User: A glutamine on a loop of Sulfobacillus acyl-coenzyme A thioesterase THEM4 meets both chains of this antibody Fv. How is the site held?

Target: MDEWQNNPCFICGNQNDQGMHVHFTYLPQEHLVQAEVVVTESWQGFKGIVHGGIIAGLLDDAMWHILWNETHVVSMTADLRVRYRKPLYINTPLLVIGKLVESTRRLMRAQAFIEQNQEVMASSEGTFLPAKGLHE

Starting design: VH: QVQLVQSGAEVKKPGASVKVSCKAFGYDFTKHNIHWVRQAPGQGLEWVGWIIPRIGLTNYAQKFQGRVTMTRDTSISTAYMELSRLRSDDTAVYYCARVRSPSGSSNGFAYWGQGTMVTVSS VL: DIQMTQSPSSVSASVGDRVTIACRASQSIKNYLNWYQQRPGKAPQLLIYAASNLQSGVPSRFSGSGSGTDFTLTINSLQPEDFATYYCQQYKSSPLTFGGGTKLEIK

Folding the sequences together gives this model.
């Protein structure tokens, strides 16, 4: 995403004025990506609580970024499983981490985690397929 | 100043376990990851794995999978590496190390503990 | 696993000499390579990160070059404190792997 002009993503898009502007940092020695995020009221579900769909979006985008940084292959989410363990609160810092699980010619697999207050609040597993011509 | 201080030398018999500590000073322990690297006498460096102190997530080299456990105690800024079912070829100096920076481009291990000698003798 | 081969395994040199140490990866690692110096009885010290970037506090007589599979550490005008063992380390792929080392000896 950081190589793409006019990134429109509502999670990580730098030029999407209506988005969250999340910045994922690649950790080369650990083969991870991470982002520290404060989710505002615009993205809540129940009052004070981050919407479950936004949690899924943060996790999905983290997995996309680790796959991109590790393989440089543009991919699309084929399957996403999210486990919601505890509520995530708005206006409170959270950490999103993406991790590569496996990468083959036909598919890629990743995991992601969200931590808040030193505890894992949500986690995910994803399967991604290569997608030619969709990243523009 | 960033400093990593490790526990003292250990002598163990084959089949035993050892737990090495690495106490961090001069930075926020929960903001930087810890790697473990070992070096047998007269030999090169071998990566063992890493831990994310903030959440306790670990990753181990396949060679050590099933025998190594990395943990931490954030209240005392300390990381631990435990190696079980020790063999004579586990005799090595064990180092904890931290990368230069948590962000930005490519990093190397800029900060190292002083090393902990573990001797496994039959 | 990516194998890192260093050459030579040892080199004898005099103070003031120019020394070159090679490191070869078994597959492309782009510029994801670090260099370390280790003096006897001491922990390794980072010299070069990302193939060519000098770590803070490292003398300018040290330099790194290369990309892909072939990398070089160069020491210009060797000093007495430079007699040590040098390791390359790749981080393109897990597990992280080190070269076998190059021991730099006096004379």
């Amino acid at each position: 995403m950081d190589e793409w002009q006019n990134n429109p993503c509502f999670i990580c898009g730098n030029q999407n004025d209506q988005g969250m502007h999340v910045h994922f940092t690649y950790l080369p020695q650990e083969h991870l990506v991470q982002a520290e995020v404060v989710v505002t009221e615009s993205w809540q579900g129940f009052k004070g609580i981050v919407h479950g769909g936004i949690i899924a979006g943060l996790l999905d985008d983290a997995m996309w970024h680790i796959l991109w940084n590790e393989t440089h292959v543009v991919s699309m989410t084929a399957d996403l499983r999210v486990r919601y363990r505890k509520p995530l609160y708005i206006n409170t810092p959270l950490l999103v981490i993406g991790k590569l699980v496996e990468s083959t010619r036909r598919l890629m697999r990743a995991q992601a985690f969200i931590e808040q207050n030193q505890e894992v609040m949500a986690s995910s597993e994803g399967t991604f397929l290569p997608a030619k011509g969709l990243h523009e | 100043q960033v400093q990593l201080v490790q526990s003292g030398a250990e002598v163990k018999k084959p089949g035993a376990s050892v737990k090495v500590s690495c106490k961090a000073f001069g930075y926020d322990f929960t903001k930087h990851n810890i790697h473990w690297v070992r070096q047998a006498p007269g030999q090169g460096l071998e990566w063992v794995g890493w831990i994310i102190p903030r959440i306790g997530l670990t990753n181990y080299a396949q060679k050590f999978q099933g025998r190594v456990t990395m943990t931490r105690d954030t209240s005392i800024s300390t990381a631990y590496m435990e190696l079980s079912r020790l063999r004579s070829d586990d005799t090595a100096v064990y180092y904890c190390a931290r990368v230069r920076s948590p962000s930005g481009s490519s990093n190397g291990f800029a900060y190292w503990g002083q090393g902990t000698m573990v001797t496994v003798s039959s | 696993d990516i194998q890192m081969t260093q050459s030579p395994s040892s080199v004898s040199a005099s103070v003031g000499d120019r020394v070159t140490i090679a490191c070869r990866a078994s597959q492309s690692i782009k510029n994801y390579l670090n260099w370390y110096q280790q003096r006897p009885g001491k922990a390794p010290q980072l010299l070069i990160y990302a193939a060519s970037n000098l770590q803070s506090g490292v003398p300018s007589r040290f330099s790194g070059s290369g990309s892909g599979t072939d990398f070089t550490l160069t020491i210009n005008s060797l000093q007495p404190e430079d007699f040590a063992t040098y390791y390359c380390q790749q981080y393109k792929s897990s597990p992280l792997t080190f070269g076998g080392g190059t021991k730099l000896e006096i004379k």

Model: That glutamine, Gln29, lies against heavy His35, heavy Val99 and light Tyr91, while heavy CDR2 covers neighbouring strands. Numbering is sequential along each chain, and residues not marked heavy or light are the target's. All structures and outcomes here come from computation, not from an assay.

User: Heavy Pro102 grazes Thr25 and Leu27, and heavy Gly104 grazes Thr25 and Tyr26. Would heavy P102L+G104P bind more weakly than the start, or more strongly?

Model: More strongly, the prediction says, so both mutations stay. Heavy Pro104 rests against Tyr26 and Pro28, and heavy Asn107 also reaches Pro28, while the leucine touches only lightly. Added packing and a stiffer loop may explain it.

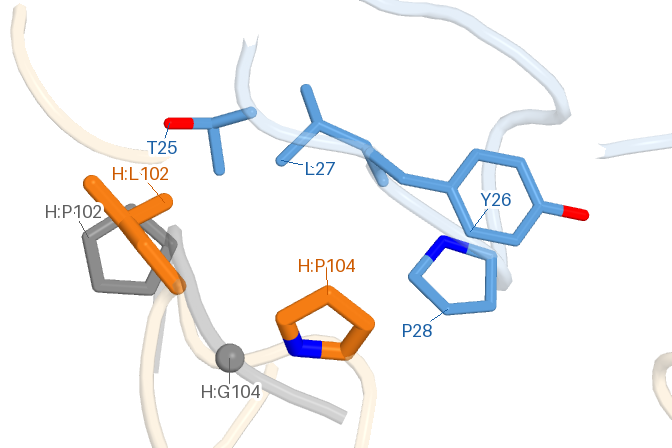
Heavy P102L+G104P, with old side chains gray, new ones orange, and target Thr25 to Pro28 blue. Each close-up shows one of several predicted models, with close polar atoms joined by dashes; the text counts only contacts that most of the models share.

User: Heavy Leu102 skims Thr25 to Leu27, and light Lys92 skims His31 and Glu70. How does heavy L102G + light K92H fare against the best design so far?

Model: It is predicted to fare worse and is dropped. Heavy Pro104 trades its packing for a backbone hydrogen bond to Tyr26, and heavy Ser105 takes over against Tyr26 and Pro28. Glycine may loosen the loop.

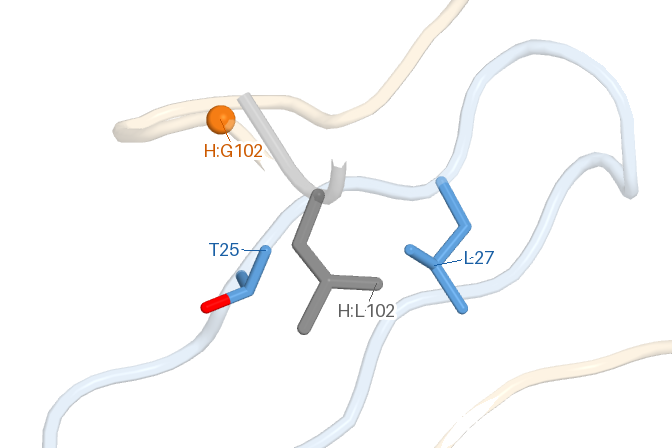
Heavy L102G beside target Thr25 and Leu27.

User: Heavy Ile52 sits against Leu32 and Ile97. Heavy Gly108, light Tyr32 and light Ser93 brush Gln29, Tyr26 and His31, respectively. Is heavy I52T+G108A + light Y32F+S93H less sticky?

Model: Yes, as modelled, so it is set aside. The threonine hardly reaches Leu32 and leaves Ile97, and hydrogen bonds to Gln29 and Gln118 disappear elsewhere. A small polar residue probably suits this greasy patch poorly, though no mutation is isolated.

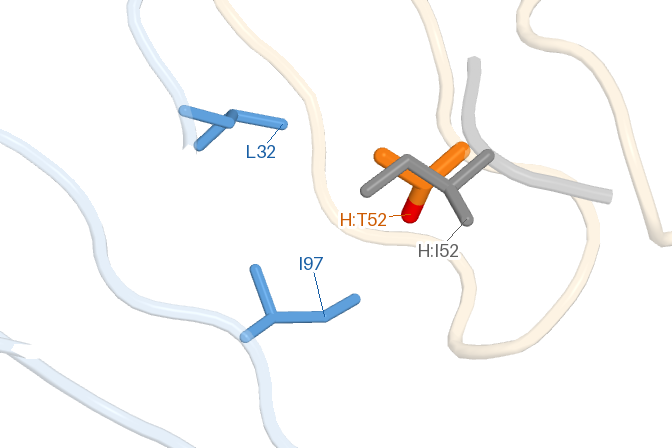
Heavy I52T beside target Leu32 and Ile97.

User: Heavy Asn33 hydrogen-bonds to Glu30, and light Ser93 just reaches His31. Would heavy N33A + light S93F weaken binding or strengthen it?

Model: It is expected to strengthen it, and both carry forward. Alanine lies against Glu30 without the bond, phenylalanine only brushes His31, and heavy Ile52 loses Ile97. These contacts don't explain the gain.

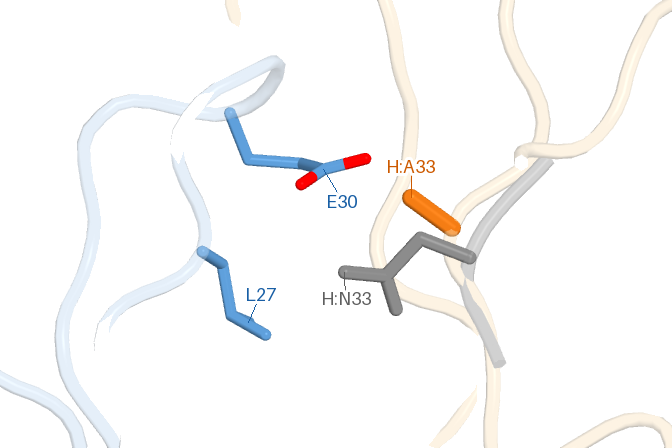
Heavy N33A with target Leu27 and Glu30.

User: Heavy His32 has no steady partner, and heavy Leu102 grazes Thr25 to Leu27 and Gln34. How does heavy H32Y+L102P compare?

Model: It is computed to be worse, so neither stays. Tyrosine finds no partner either, proline leaves Gln34, and heavy Thr74 and heavy Asn107 lose hydrogen bonds to Gln118 and Gln29. Proline here may bend the loop unfavorably.

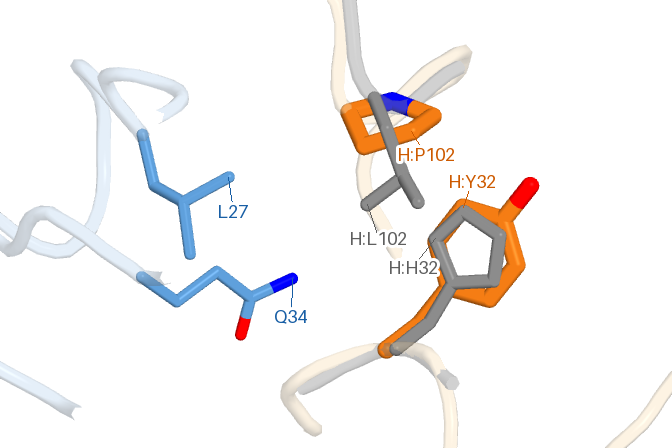
Heavy H32Y+L102P with target Leu27 and Gln34.

User: Heavy Trp50 covers Glu30 and Leu32. Light Tyr91 covers Pro28 and Gln29 and has a backbone hydrogen bond with His31. Does heavy W50N + light Y91N reduce stickiness?

Model: Yes, greatly, by prediction, and it is discarded. No reliable pose emerges, so new contacts are unknown. Losing two aromatic side chains plausibly removes much of the surface cradling the target's loop.

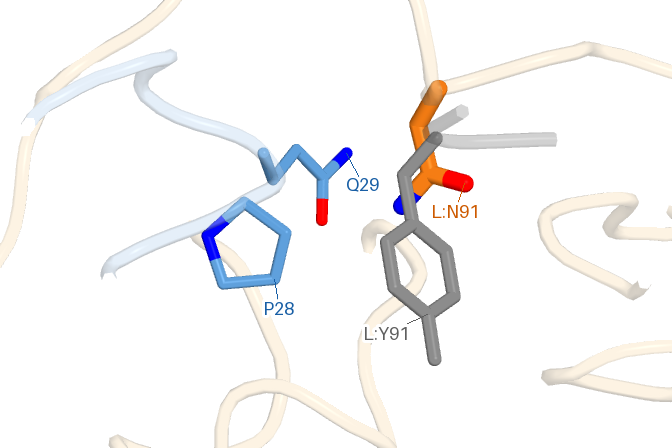
Light Y91N with target Pro28 and Gln29.

User: Heavy Lys31 forms a salt bridge with Glu36, and light Phe93 brushes His31. Would heavy K31G + light F93Q bind more weakly or more strongly?

Model: Far more weakly, as modelled, so it is dropped. Glutamine still brushes His31, but glycine makes no steady contact, and heavy Arg54 also loses its bridge to Glu36. Leaving that acid unpaired is a likely cost.

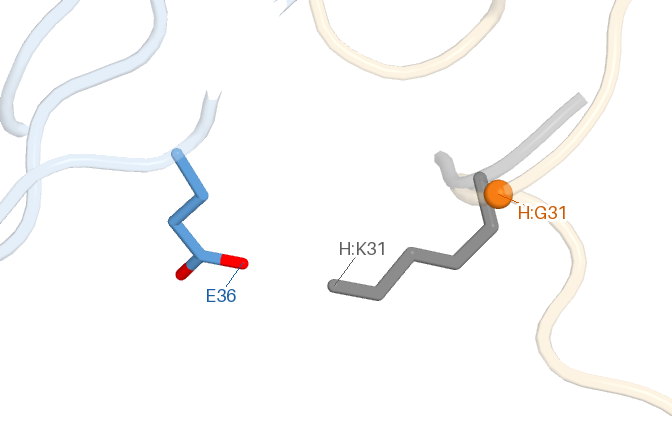
Heavy K31G with target Glu36.

User: Heavy Val99 meets Gln29, heavy Pro104 meets Tyr26 and Pro28, and light Phe93 and light Ser94 skim His31. How does heavy V99L+P104G + light F93K+S94G do?

Model: Far worse in the prediction, and none is kept. Leucine still meets Gln29 and light Gly94 gains a backbone hydrogen bond with His31, but the proline's packing and heavy Lys31's salt bridge go. Those losses may outweigh the gains.

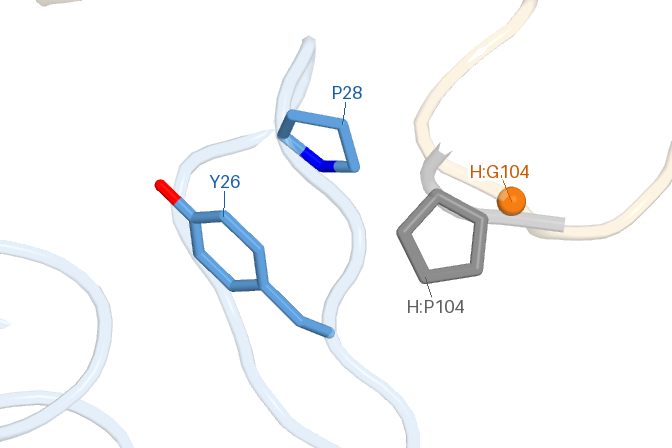
Heavy P104G beside target Tyr26 and Pro28.

User: Heavy Ala33 touches Glu30, heavy Arg54 bridges Glu36 and Glu115, light Tyr91 covers Pro28 and Gln29, and light Phe93 grazes His31. Is heavy A33R+R54K + light Y91I+F93S less sticky?

Model: Yes, much less by prediction, so the best design so far stands. The pose is too uncertain to read. Arginine may crowd the alanine's space, and the tyrosine ring may be missed.

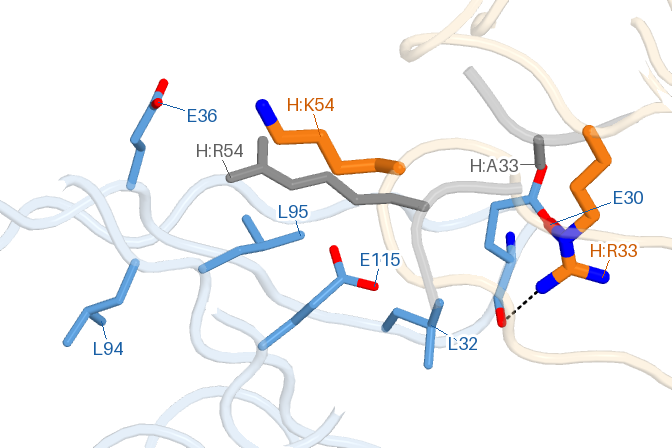
Heavy A33R+R54K with target Glu30, Glu36, Leu95 and Glu115.

User: Heavy Ile52 rests on Leu32. Light Lys30 grazes His72, light Lys92 His31 and Glu70, and light Leu96 Gln29 and His31. Would heavy I52F + light K30R+K92R+L96S be weaker or stronger?

Model: Stronger, as computed, and all four stay. Phenylalanine lies against Leu95 and Ile97, heavy Leu57 gains Lys99, and light Arg30 skims Asn69 to His72. The ring may cover the hydrophobic strands better, but the credit can't be divided.

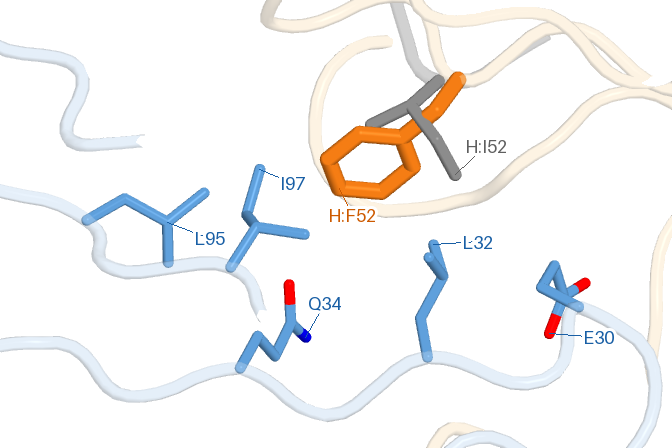
Heavy I52F with target Leu32, Leu95 and Ile97.

User: Light Tyr91 still covers Pro28 and Gln29, and light Ser94 skims His31. How does light Y91L+S94Q fare?

Model: It is predicted to fare worse and is left behind. Leucine keeps the tyrosine's partners and glutamine settles against His31, so the contacts offer no explanation. Perhaps a flat ring fits the loop better.

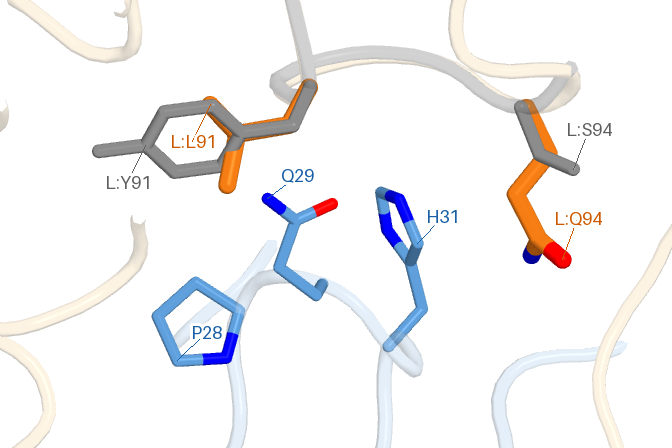
Light Y91L+S94Q beside target Pro28, Gln29 and His31.

User: Heavy Arg54 pairs with Glu36 and Glu115 and leans on Leu95, while light Phe93 brushes His31. Does heavy R54H + light F93T lose stickiness?

Model: Yes, that is the expectation, so it is dropped. Histidine keeps Leu95 and hydrogen-bonds to Glu115, but both salt bridges vanish. Being shorter and mostly neutral, it probably can't satisfy both acids.

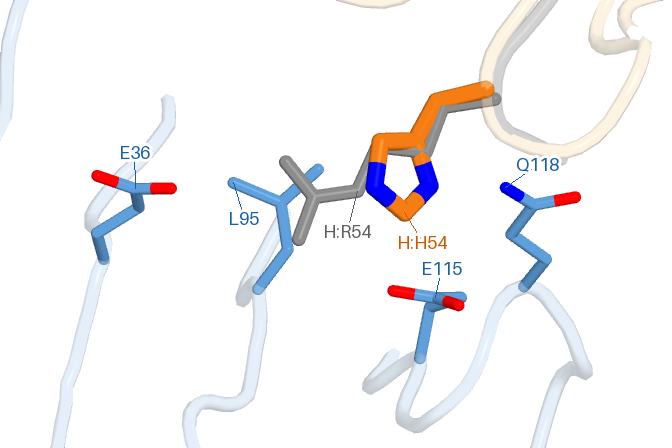
Heavy R54H with target Glu36, Leu95 and Glu115.

User: Heavy Ile55 nestles among Ile97, Phe113, Glu115 and Val120, and heavy Pro104 meets Tyr26 and Pro28. Light Gln89 hydrogen-bonds to Gln29, and light Arg92 grazes His31 and Glu70. Would heavy I55V+P104V + light Q89E+R92L weaken or strengthen binding?

Model: It is predicted to weaken it greatly, and none stays. Heavy Val55 misses Phe113, and heavy Val104 only skims the target. Glutamate keeps the bond to Gln29, but thinner packing and a more negative binder at an acidic site could both hurt.

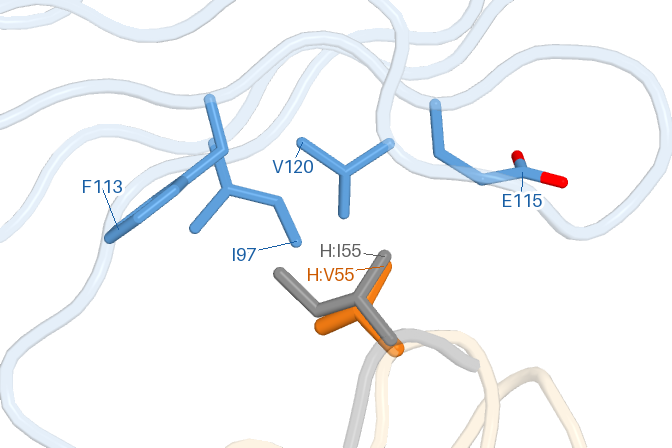
Heavy I55V with target Ile97, Phe113, Glu115 and Val120.

User: Heavy Val99 presses on Gln29, and heavy Leu102 grazes Thr25 to Leu27 and Gln34. How does the heavy V99A+L102G variant compare?

Model: Far worse, as modelled, so it is discarded. Alanine hardly reaches Gln29, glycine has no steady contact, the pose shifts, and heavy Pro104 leaves Pro28. The larger side chains may brace this loop.

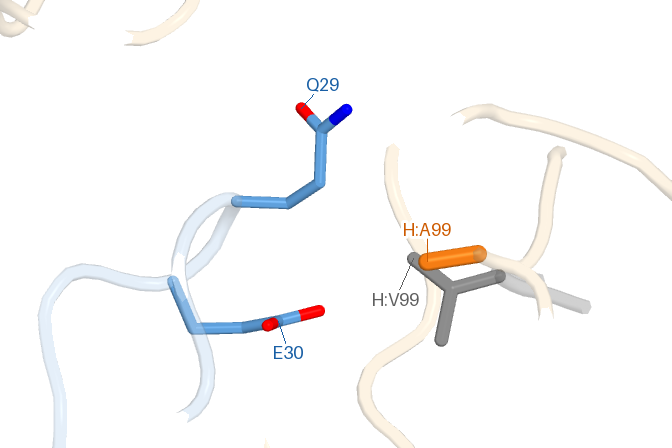
Heavy V99A beside target Gln29 and Glu30.

User: Which design is best overall?

Model: The one carrying heavy N33A+I52F+P102L+G104P + light K30R+K92R+S93F+L96S, predicted to be far better than the start, with a confidently modelled interface.

Final design: VH: QVQLVQSGAEVKKPGASVKVSCKAFGYDFTKHAIHWVRQAPGQGLEWVGWIFPRIGLTNYAQKFQGRVTMTRDTSISTAYMELSRLRSDDTAVYYCARVRSLSPSSNGFAYWGQGTMVTVSS VL: DIQMTQSPSSVSASVGDRVTIACRASQSIRNYLNWYQQRPGKAPQLLIYAASNLQSGVPSRFSGSGSGTDFTLTINSLQPEDFATYYCQQYRFSPSTFGGGTKLEIK

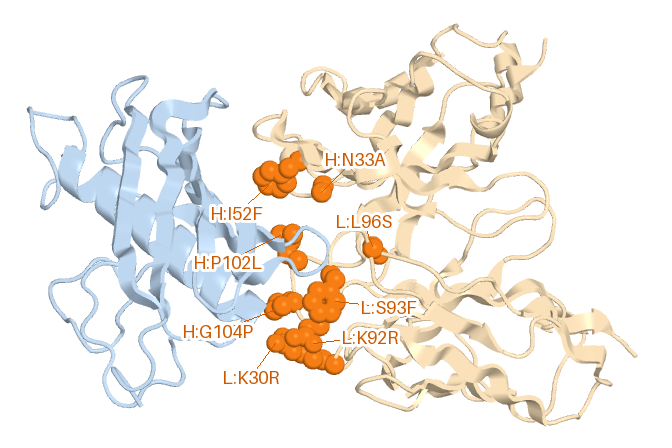
The final complex, with the target pale blue, the binder pale orange and mutated side chains as orange spheres.

User: What does this target want from a binder?

Model: The predictions favor enclosing its Pro28 to Glu30 loop with aromatic heavy Trp50 and light Tyr91, compact heavy Val99 and small heavy Ala33, plus hydrogen bonds from heavy His35 and light Gln89. Alongside, they favor rigid heavy Pro104 supported by heavy Leu102. On the strands, they prefer bulky hydrophobic heavy Phe52 and heavy Ile55 around Ile97, with positive heavy Lys31 facing Glu36 and heavy Arg54 spanning Glu36 and Glu115.

Since mutations come in groups, each preference is an inference. The predictions argue against removing those rings or charges, shrinking the hydrophobic side chains, or putting glycine at heavy position 102 or 104.